Engineer: The target is a putative DNA-binding domain-containing protein from Rhodanobacteraceae.

Target sequence: MSGLRAMQRQLADALRADAMPHLASLHGDGVADATSRLAVYHHGYRLRLVEALRTEFPGLALLAGKRFANVLHDYVTAHPSTHFNIRWHGEGLADFLAYASPWCERPALAEMAQLDWAISTAFDAADHPTITASELAHVPPDGWATLRLHPLPHARVLRVTHNIAALRRAADRGTARPALRRLRQPRHLLVWRPALEVRYRPVAPAEFPALQAALHGETFAKLCERLAQRHGARSALPRMAALLGQWMNEGLIGRLDTT

Starting nanobody, numbered sequentially along the chain: DVQLVESGGGLVQPGGSLRLSCAASGFTVSTYTSGWFRQAPGKEREFIGTIYSKTGSAWYAVSEKGRFTISRDNSKNTLYLQMNSLRPEDTAVYYCARGDELLLDYDFAYWGQGTLVTVSS

Modelled complex:
Amino acid sequence: MSGLRAMQRQLADALRADAMPHLASLHGDGVADATSRLAVYHHGYRLRLVEALRTEFPGLALLAGKRFANVLHDYVTAHPSTHFNIRWHGEGLADFLAYASPWCERPALAEMAQLDWAISTAFDAADHPTITASELAHVPPDGWATLRLHPLPHARVLRVTHNIAALRRAADRGTARPALRRLRQPRHLLVWRPALEVRYRPVAPAEFPALQAALHGETFAKLCERLAQRHGARSALPRMAALLGQWMNEGLIGRLDTT
Amino acid sequence: DVQLVESGGGLVQPGGSLRLSCAASGFTVSTYTSGWFRQAPGKEREFIGTIYSKTGSAWYAVSEKGRFTISRDNSKNTLYLQMNSLRPEDTAVYYCARGDELLLDYDFAYWGQGTLVTVSS
Repeated sequence: MSGLRAMQRQLADALRADAMPHLASLHGDGVADATSRLAVYHHGYRLRLVEALRTEFPGLALLAGKRFANVLHDYVTAHPSTHFNIRWHGEGLADFLAYASPWCERPALAEMAQLDWAISTAFDAADHPTITASELAHVPPDGWATLRLHPLPHARVLRVTHNIAALRRAADRGTARPALRRLRQPRHLLVWRPALEVRYRPVAPAEFPALQAALHGETFAKLCERLAQRHGARSALPRMAALLGQWMNEGLIGRLDTT
Repeated sequence: DVQLVESGGGLVQPGGSLRLSCAASGFTVSTYTSGWFRQAPGKEREFIGTIYSKTGSAWYAVSEKGRFTISRDNSKNTLYLQMNSLRPEDTAVYYCARGDELLLDYDFAYWGQGTLVTVSS
């Protein structure tokens, strides 16, 4: 079992334990006793919520360093419902970091939270088969123009302007944090889980138009057209064939739609 | 095609209330994170809040008080922004926006045309 999966199970167990009948302990003799016991319960719940988020966002923890506790405190405070399904409570953290002062002044925080969350959701996603070479071979020649190649349902592409992948790898390996660096040009990262292990990698600029089109359900003909627009008509089909081979080898495609 | 159409704007007196609607077409509103923004004359677009796809919960930019509420009605494929205790500084064009669940970029990808809210006596 991967370290990420184990941490997520610990998180789920802690949240279930926090829901136990602590209200039964409110049998104190006065309002002050009841208020004190509610305050202890509320504080304990927030601490468990913070620890849950800490384990789910290891890249953000490394990047934010000493300020990570402040990030989590501000986030939990801004989300007043403490009775969310805690497994999904982190879905808003990247958006919060993108828009809340002072965190929005450091775009890398939101980018890292987004990568952490995409990895977490891919890890928790239902298993989904990948297409086989046999399935692809059975597509008749006249069906290719309207063929849709659907990536795995949990596959995500994120736009980054910093060396987010390197920082996440350092967090996973327990190694020293690399210096935060702005990329010369924005790049994209692909996150998916083709078997039991979540993977992520850079998306080449030449790949991105076809990958984006596939994610949005466009036809194979349209994918080729987008490559032709970027690279010229002569190279579009060889490039699409190479990308299709790559996507098959990576287990990226989960379903074919022939009509 | 993805479309977002805001409505419900208009003239309201200070202290009044308005409910803005954002009719969505070309997608199911409950499968995407959506947000509300506003832009006062001569100012940059300001984030109001977001409603999350999975939990359906909402988060709001820090405001002077909890005057705004974001909700959705899945049966009508519509998002709402309930605004109470309106003030002259709330005068702005209000926009709804949708994220791209598959291409994750916190600059929301799809925007409505906006609806004007004027708070004036």

Analyst: All structures and binding outcomes here are computed predictions rather than measurements.

Engineer: The first step is T55N/L102H. In the binder's CDR2, T55 packs against target W88 and E91 and hydrogen-bonds to E91. In CDR3, L102 touches target R156 and L215 and pairs its backbone with V157. Claim: this variant is predicted to bind better than the starting design, our reference. Agree or disagree?

Analyst: Disagree; it is predicted to bind worse. It has no reliable modelled placement, so its new contacts are unknown. Losing threonine's fit or putting a polar ring in place of leucine could each be costly, but this pair cannot separate the two.

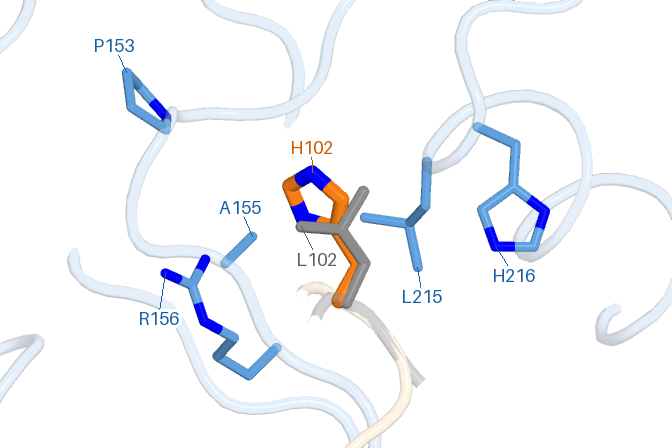
Binder mutation L102H, with the old side chain in gray, the new one in orange, and target residues including R156, L215 and H216 in blue. Here and below, any dashes link polar atoms that lie close in one sampled model; the text counts only contacts that most of the models share.

Engineer: Binder E101, in CDR3, makes a backbone hydrogen bond to target R156. Assuming the E101R variant were built, would it beat the reference at binding the target?

Analyst: Probably not; it is expected to fall short. Its position on the target is uncertain, but charge offers a plausible reason: a negative side chain becomes positive beside a target arginine. Even a residue that bonds through its backbone may matter electrostatically.

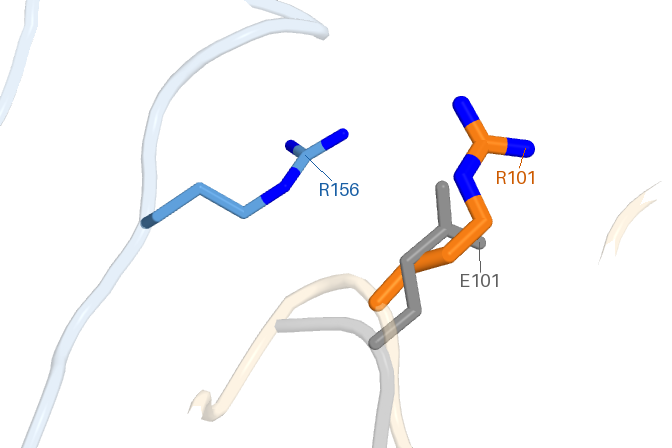
Binder mutation E101R beside target R156.

Engineer: In CDR2, binder Y52 lies against target H79, E91, G92 and D95, hydrogen-bonding to H79 and the G92 backbone. Binder W59 covers target A78, H79, F96, Y99 and A100. Is Y52N/W59E likely to strengthen binding?

Analyst: No, it is predicted to weaken it greatly, and no dependable bound arrangement emerges. Both aromatic side chains give way to smaller polar ones, which probably sacrifices broad packing and brings a charge to a largely nonpolar patch.

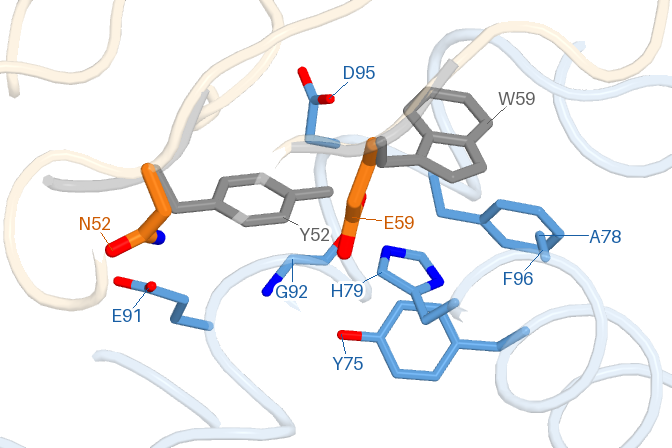
Binder mutations Y52N/W59E, overlaid on the reference pose, with target A78, H79, E91, G92, D95 and F96.

Engineer: Y52P/L103D replaces the same tyrosine along with binder L103, a CDR3 residue resting on target V157 and F208. Claim: the variant is a better predicted binder than the reference. Agree or disagree?

Analyst: Disagree; its predicted binding is far worse, with no trustworthy structure to inspect. Proline lacks tyrosine's aromatic ring and hydroxyl and constrains the backbone, while aspartate is costly to bury against valine and phenylalanine. Either or both could account for the loss.

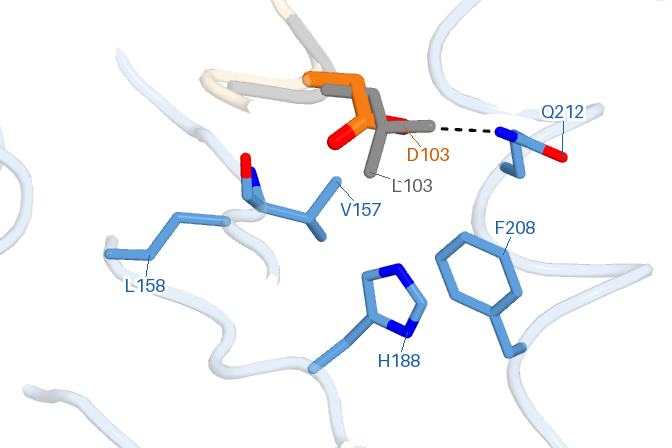
Binder mutation L103D near target V157, L158, H188, F208 and Q212.

Engineer: Y52F/D107N removes the hydroxyl from binder Y52, beside target H79 and G92, and changes CDR3's D107, which only grazes target Y99. If built, would it beat the reference?

Analyst: Probably not; it is predicted to bind less well, and its contacts cannot be assigned. Phenylalanine keeps the ring, so the result hints that tyrosine's hydrogen bonding matters. However, the charge lost at binder position 107 could also contribute.

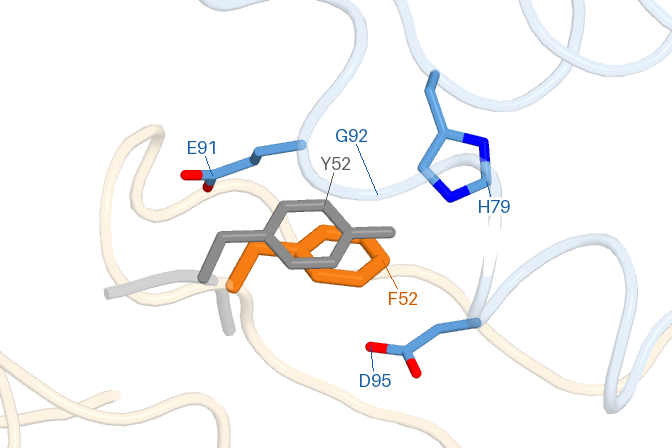
Binder mutation Y52F with target H79, E91, G92 and D95.

Engineer: Y52L/W59F changes both binder aromatics that meet target H79, this time to nonpolar residues. Is that likely to strengthen binding?

Analyst: No, the prediction is weaker binding, without a settled pose. Both replacements are smaller and neither side chain can hydrogen-bond. I infer that hydrophobicity alone is insufficient here, though the cost cannot be divided between the mutations.

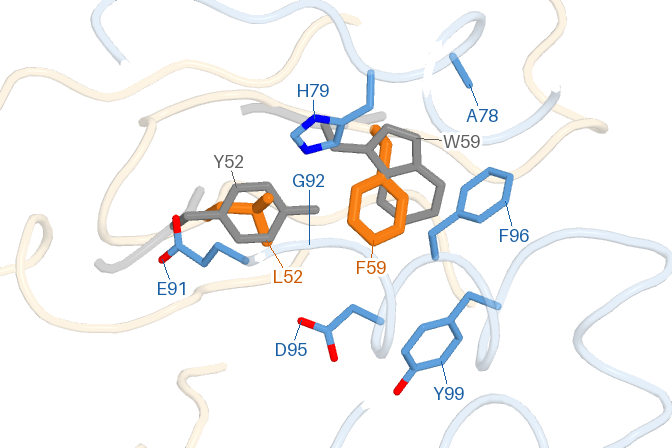
Binder mutations Y52L/W59F among target residues including H79, G92, D95, F96 and Y99.

Engineer: Now take Y52E alone, where the binder's ring sits against target H79, E91, G92 and D95. Claim: it is expected to bind better than the reference. Agree or disagree?

Analyst: Disagree; it is expected to bind worse, and here the loss belongs to position 52 alone. The new geometry is unresolved, but glutamate presumably gives up the ring's packing and adds negative charge near the target's acidic E91 and D95.

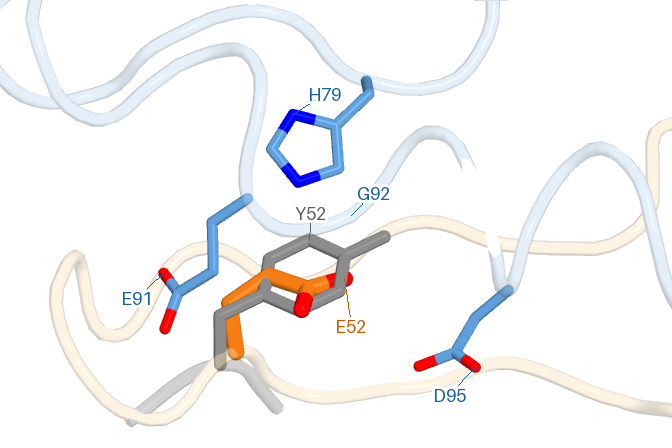
Binder mutation Y52E beside target H79, E91, G92 and D95.

Engineer: Binder S57, in CDR2, has no consistent target contact, while binder L103 touches target V157 and F208. Assuming S57T/L103H were built, would it outdo the reference?

Analyst: Probably not; its computed binding falls short, and where it sits is unclear. A polar, flat histidine may suit that hydrophobic patch less well than leucine, although S57T cannot be ruled out.

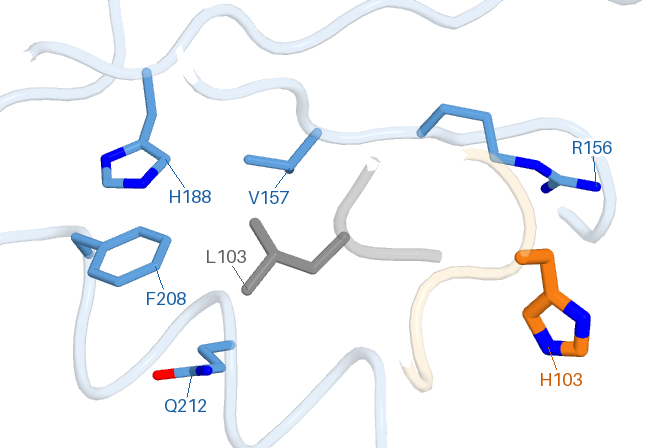
Binder mutation L103H, overlaid on the reference pose, near target V157, H188, F208 and Q212.

Engineer: Binder L102 leans on target R156 and L215, with its backbone bonded to that of V157. Is L102I likely to strengthen binding?

Analyst: No, it is predicted to be about neutral, so the starting design remains the reference. Isoleucine keeps the backbone bond to target V157 and the contact with L215, but no longer packs against R156. Backbone pairing with this target strand may matter more than the exact aliphatic shape.

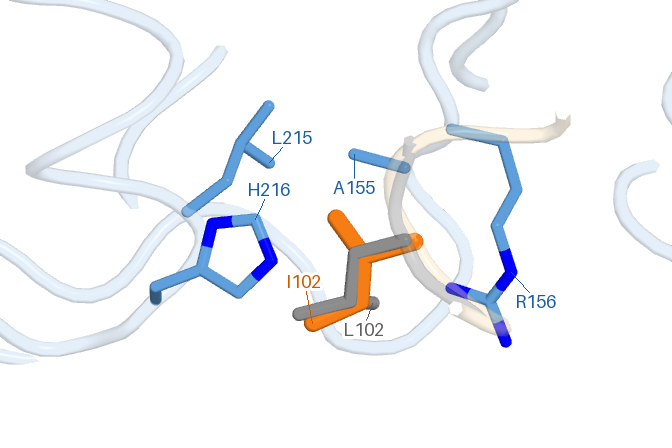
Binder mutation L102I with target A155, R156, L215 and H216.

Engineer: Binder Y106, in CDR3, contacts target A94, A98 and Q114 and makes a backbone hydrogen bond to target Y99. Claim: Y106T is a better predicted binder than the reference. Agree or disagree?

Analyst: Agree, it is predicted to bind far better, and it becomes the reference. Threonine retains the bond to target Y99 and the contact with A98, gives up A94 and Q114, and picks up A110. Those contacts alone do not explain so large a gain. Possibly the bulky ring fits awkwardly against these target helices, and a smaller residue lets CDR3 settle.

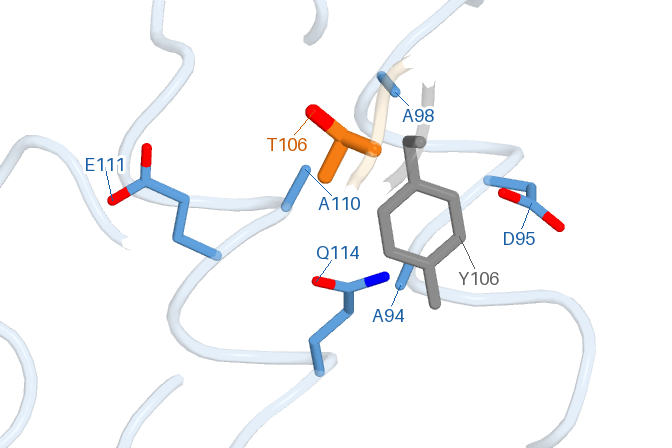
Binder mutation Y106T among target residues including A94, A98, A110 and Q114.

Engineer: With Y106T carried forward, binder S53 in CDR2 just brushes target E91. Binder T55 packs against target H83, W88 and E91, bonding to E91 through both backbone and side chain. Would S53L/T55N, if built, beat the reference?

Analyst: Probably not; it is predicted to fall far short. Both new residues make backbone hydrogen bonds to target E91, but threonine's packing and side-chain bond are gone. Its compact pairing of methyl and hydroxyl may be hard to replace. That fits the earlier loss involving T55N, though neither step isolates the mutation.

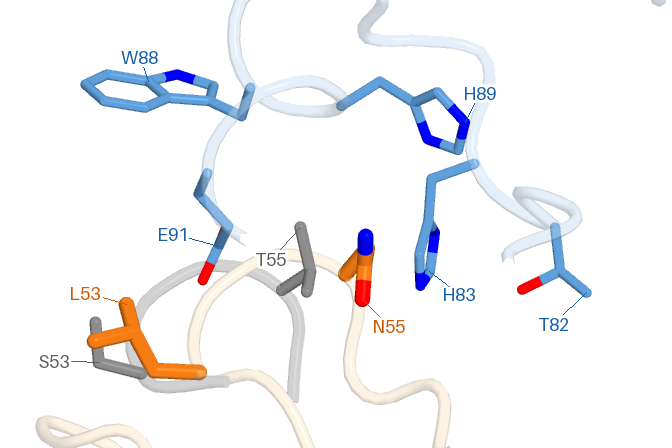
Binder mutations S53L/T55N near target T82, H83, W88, H89 and E91.

Engineer: In this reference, binder L102 touches target R156 and pairs with the V157 backbone. Is L102V likely to strengthen binding?

Analyst: No, modelled binding is about equal, so leucine stays. Valine keeps those interactions and adds target L215, while binder D100 gains packing against target H216. As with isoleucine, the position seems tolerant of aliphatic swaps, and extra contacts need not improve the prediction.

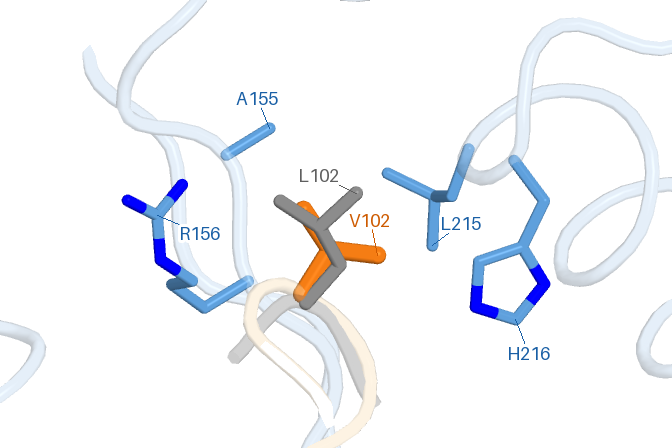
Binder mutation L102V with target A155, R156, L215 and H216.

Engineer: T31D/L103I changes binder T31, in CDR1 and without a lasting target contact, and binder L103, now against target V157, F208 and Q212. Claim: predicted binding improves on the reference. Agree or disagree?

Analyst: Agree, it is predicted to bind better, and both mutations join the reference. Binder D31 still has no regular partner, I103 meets the same target residues as leucine did, and binder L102 regains target L215. Isoleucine's branching may suit the extended backbone, or aspartate may act through longer-range electrostatics. The contacts do not settle which mutation helps.

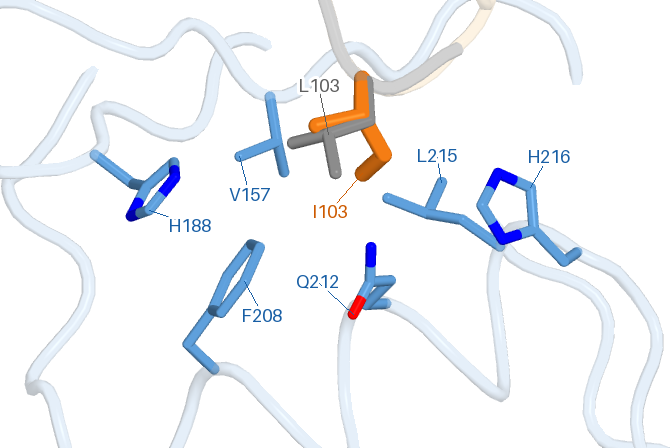
Binder mutation L103I near target residues including V157, F208, Q212 and L215.

Engineer: Binder S57 now lightly touches target T82. Binder L104, in CDR3, packs against target R156 and L158 and pairs with the backbones of V157 and R159. Assuming S57R/L104Q were built, would it beat the reference?

Analyst: Probably not; it is predicted to bind worse, so neither mutation is kept. Arginine reaches target F84 and hydrogen-bonds to H89 and the H79 backbone. Glutamine preserves the strand pairing and the contact with target L158 but loses R156. The new bonds may not repay the lost packing or the cost of stripping water from these polar side chains.

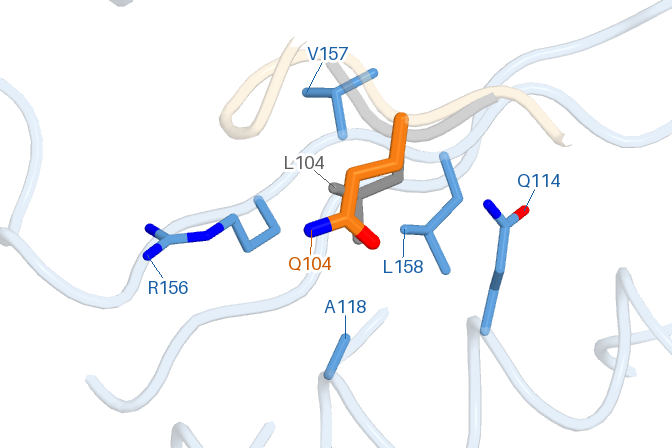
Binder mutation L104Q with target Q114, A118, R156, V157 and L158.

Engineer: In CDR3, binder G99 has no stable target contact. Binder T106 touches target A98 and A110 and makes a backbone bond to target Y99. Is G99R/T106L likely to strengthen binding?

Analyst: Yes, it is predicted to, and both mutations are kept. Binder R99 forms a salt bridge with target D95. Binder L106 packs against target P107, A110 and E111, giving up A98 and the bond to Y99. Elsewhere, binder W59 gains target A78, and binder L102 loses target L215. Charge pairing could help, as could leucine's reach without an aromatic ring's bulk, but neither can take the credit alone.

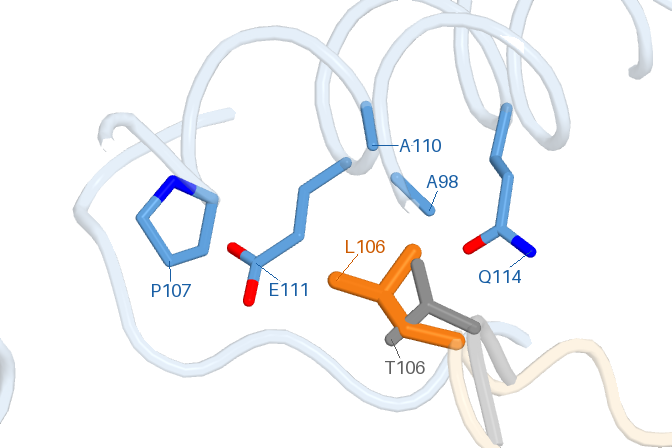
Binder mutation T106L with target A98, P107, A110, E111 and Q114.

Engineer: Which design ranks best overall?

Analyst: The one carrying T31D/G99R/L103I/Y106L relative to the start. It is predicted to bind far better than the starting design, and its interface is modelled with confidence.

Final sequence: DVQLVESGGGLVQPGGSLRLSCAASGFTVSDYTSGWFRQAPGKEREFIGTIYSKTGSAWYAVSEKGRFTISRDNSKNTLYLQMNSLRPEDTAVYYCARRDELILDLDFAYWGQGTLVTVSS

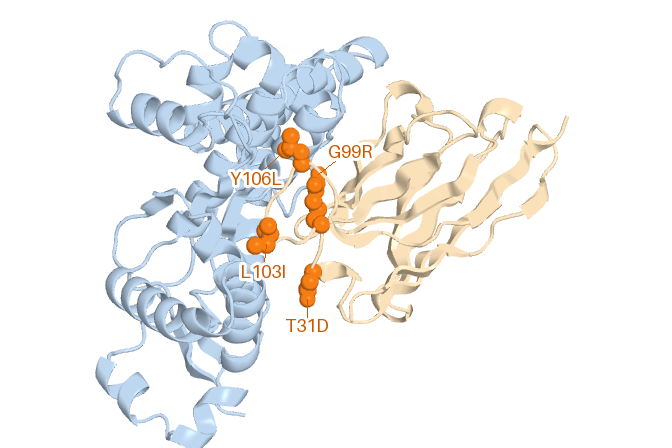
The whole final complex, with the target in pale blue, the binder in pale orange and the T31D/G99R/L103I/Y106L side chains as orange spheres.

Engineer: What does this target want from a binder?

Analyst: The predictions favor aromatic residues against the target's helical face. Binder Y52 supplies a ring and hydrogen bonding at target H79 and G92, and binder W59 spreads across target A78, F96 and Y99. Binder F37, F47 and F108 also meet target Y99, though they are never varied. Binder K54 and T55 sit against target W88 and E91, where threonine's small polar side chain appears well suited.

They also favor a CDR3 whose backbone pairs with the target strand at V157 and R159. On the binder, that goes with leucine, isoleucine or valine at 102, an aliphatic residue such as isoleucine at 103, and leucine at 104. At 106, threonine is strongly preferred to tyrosine, and leucine does well alongside R99. The best design matches charges too, with binder R99 facing target D95 and binder D105 facing target R159.

The predictions argue most directly against glutamate at binder position 52, arginine at 101 and tyrosine at 106. With less certainty, because the mutations come in pairs, they discourage other replacements of Y52 or W59, asparagine at 55, and polar or charged side chains at 102 through 104.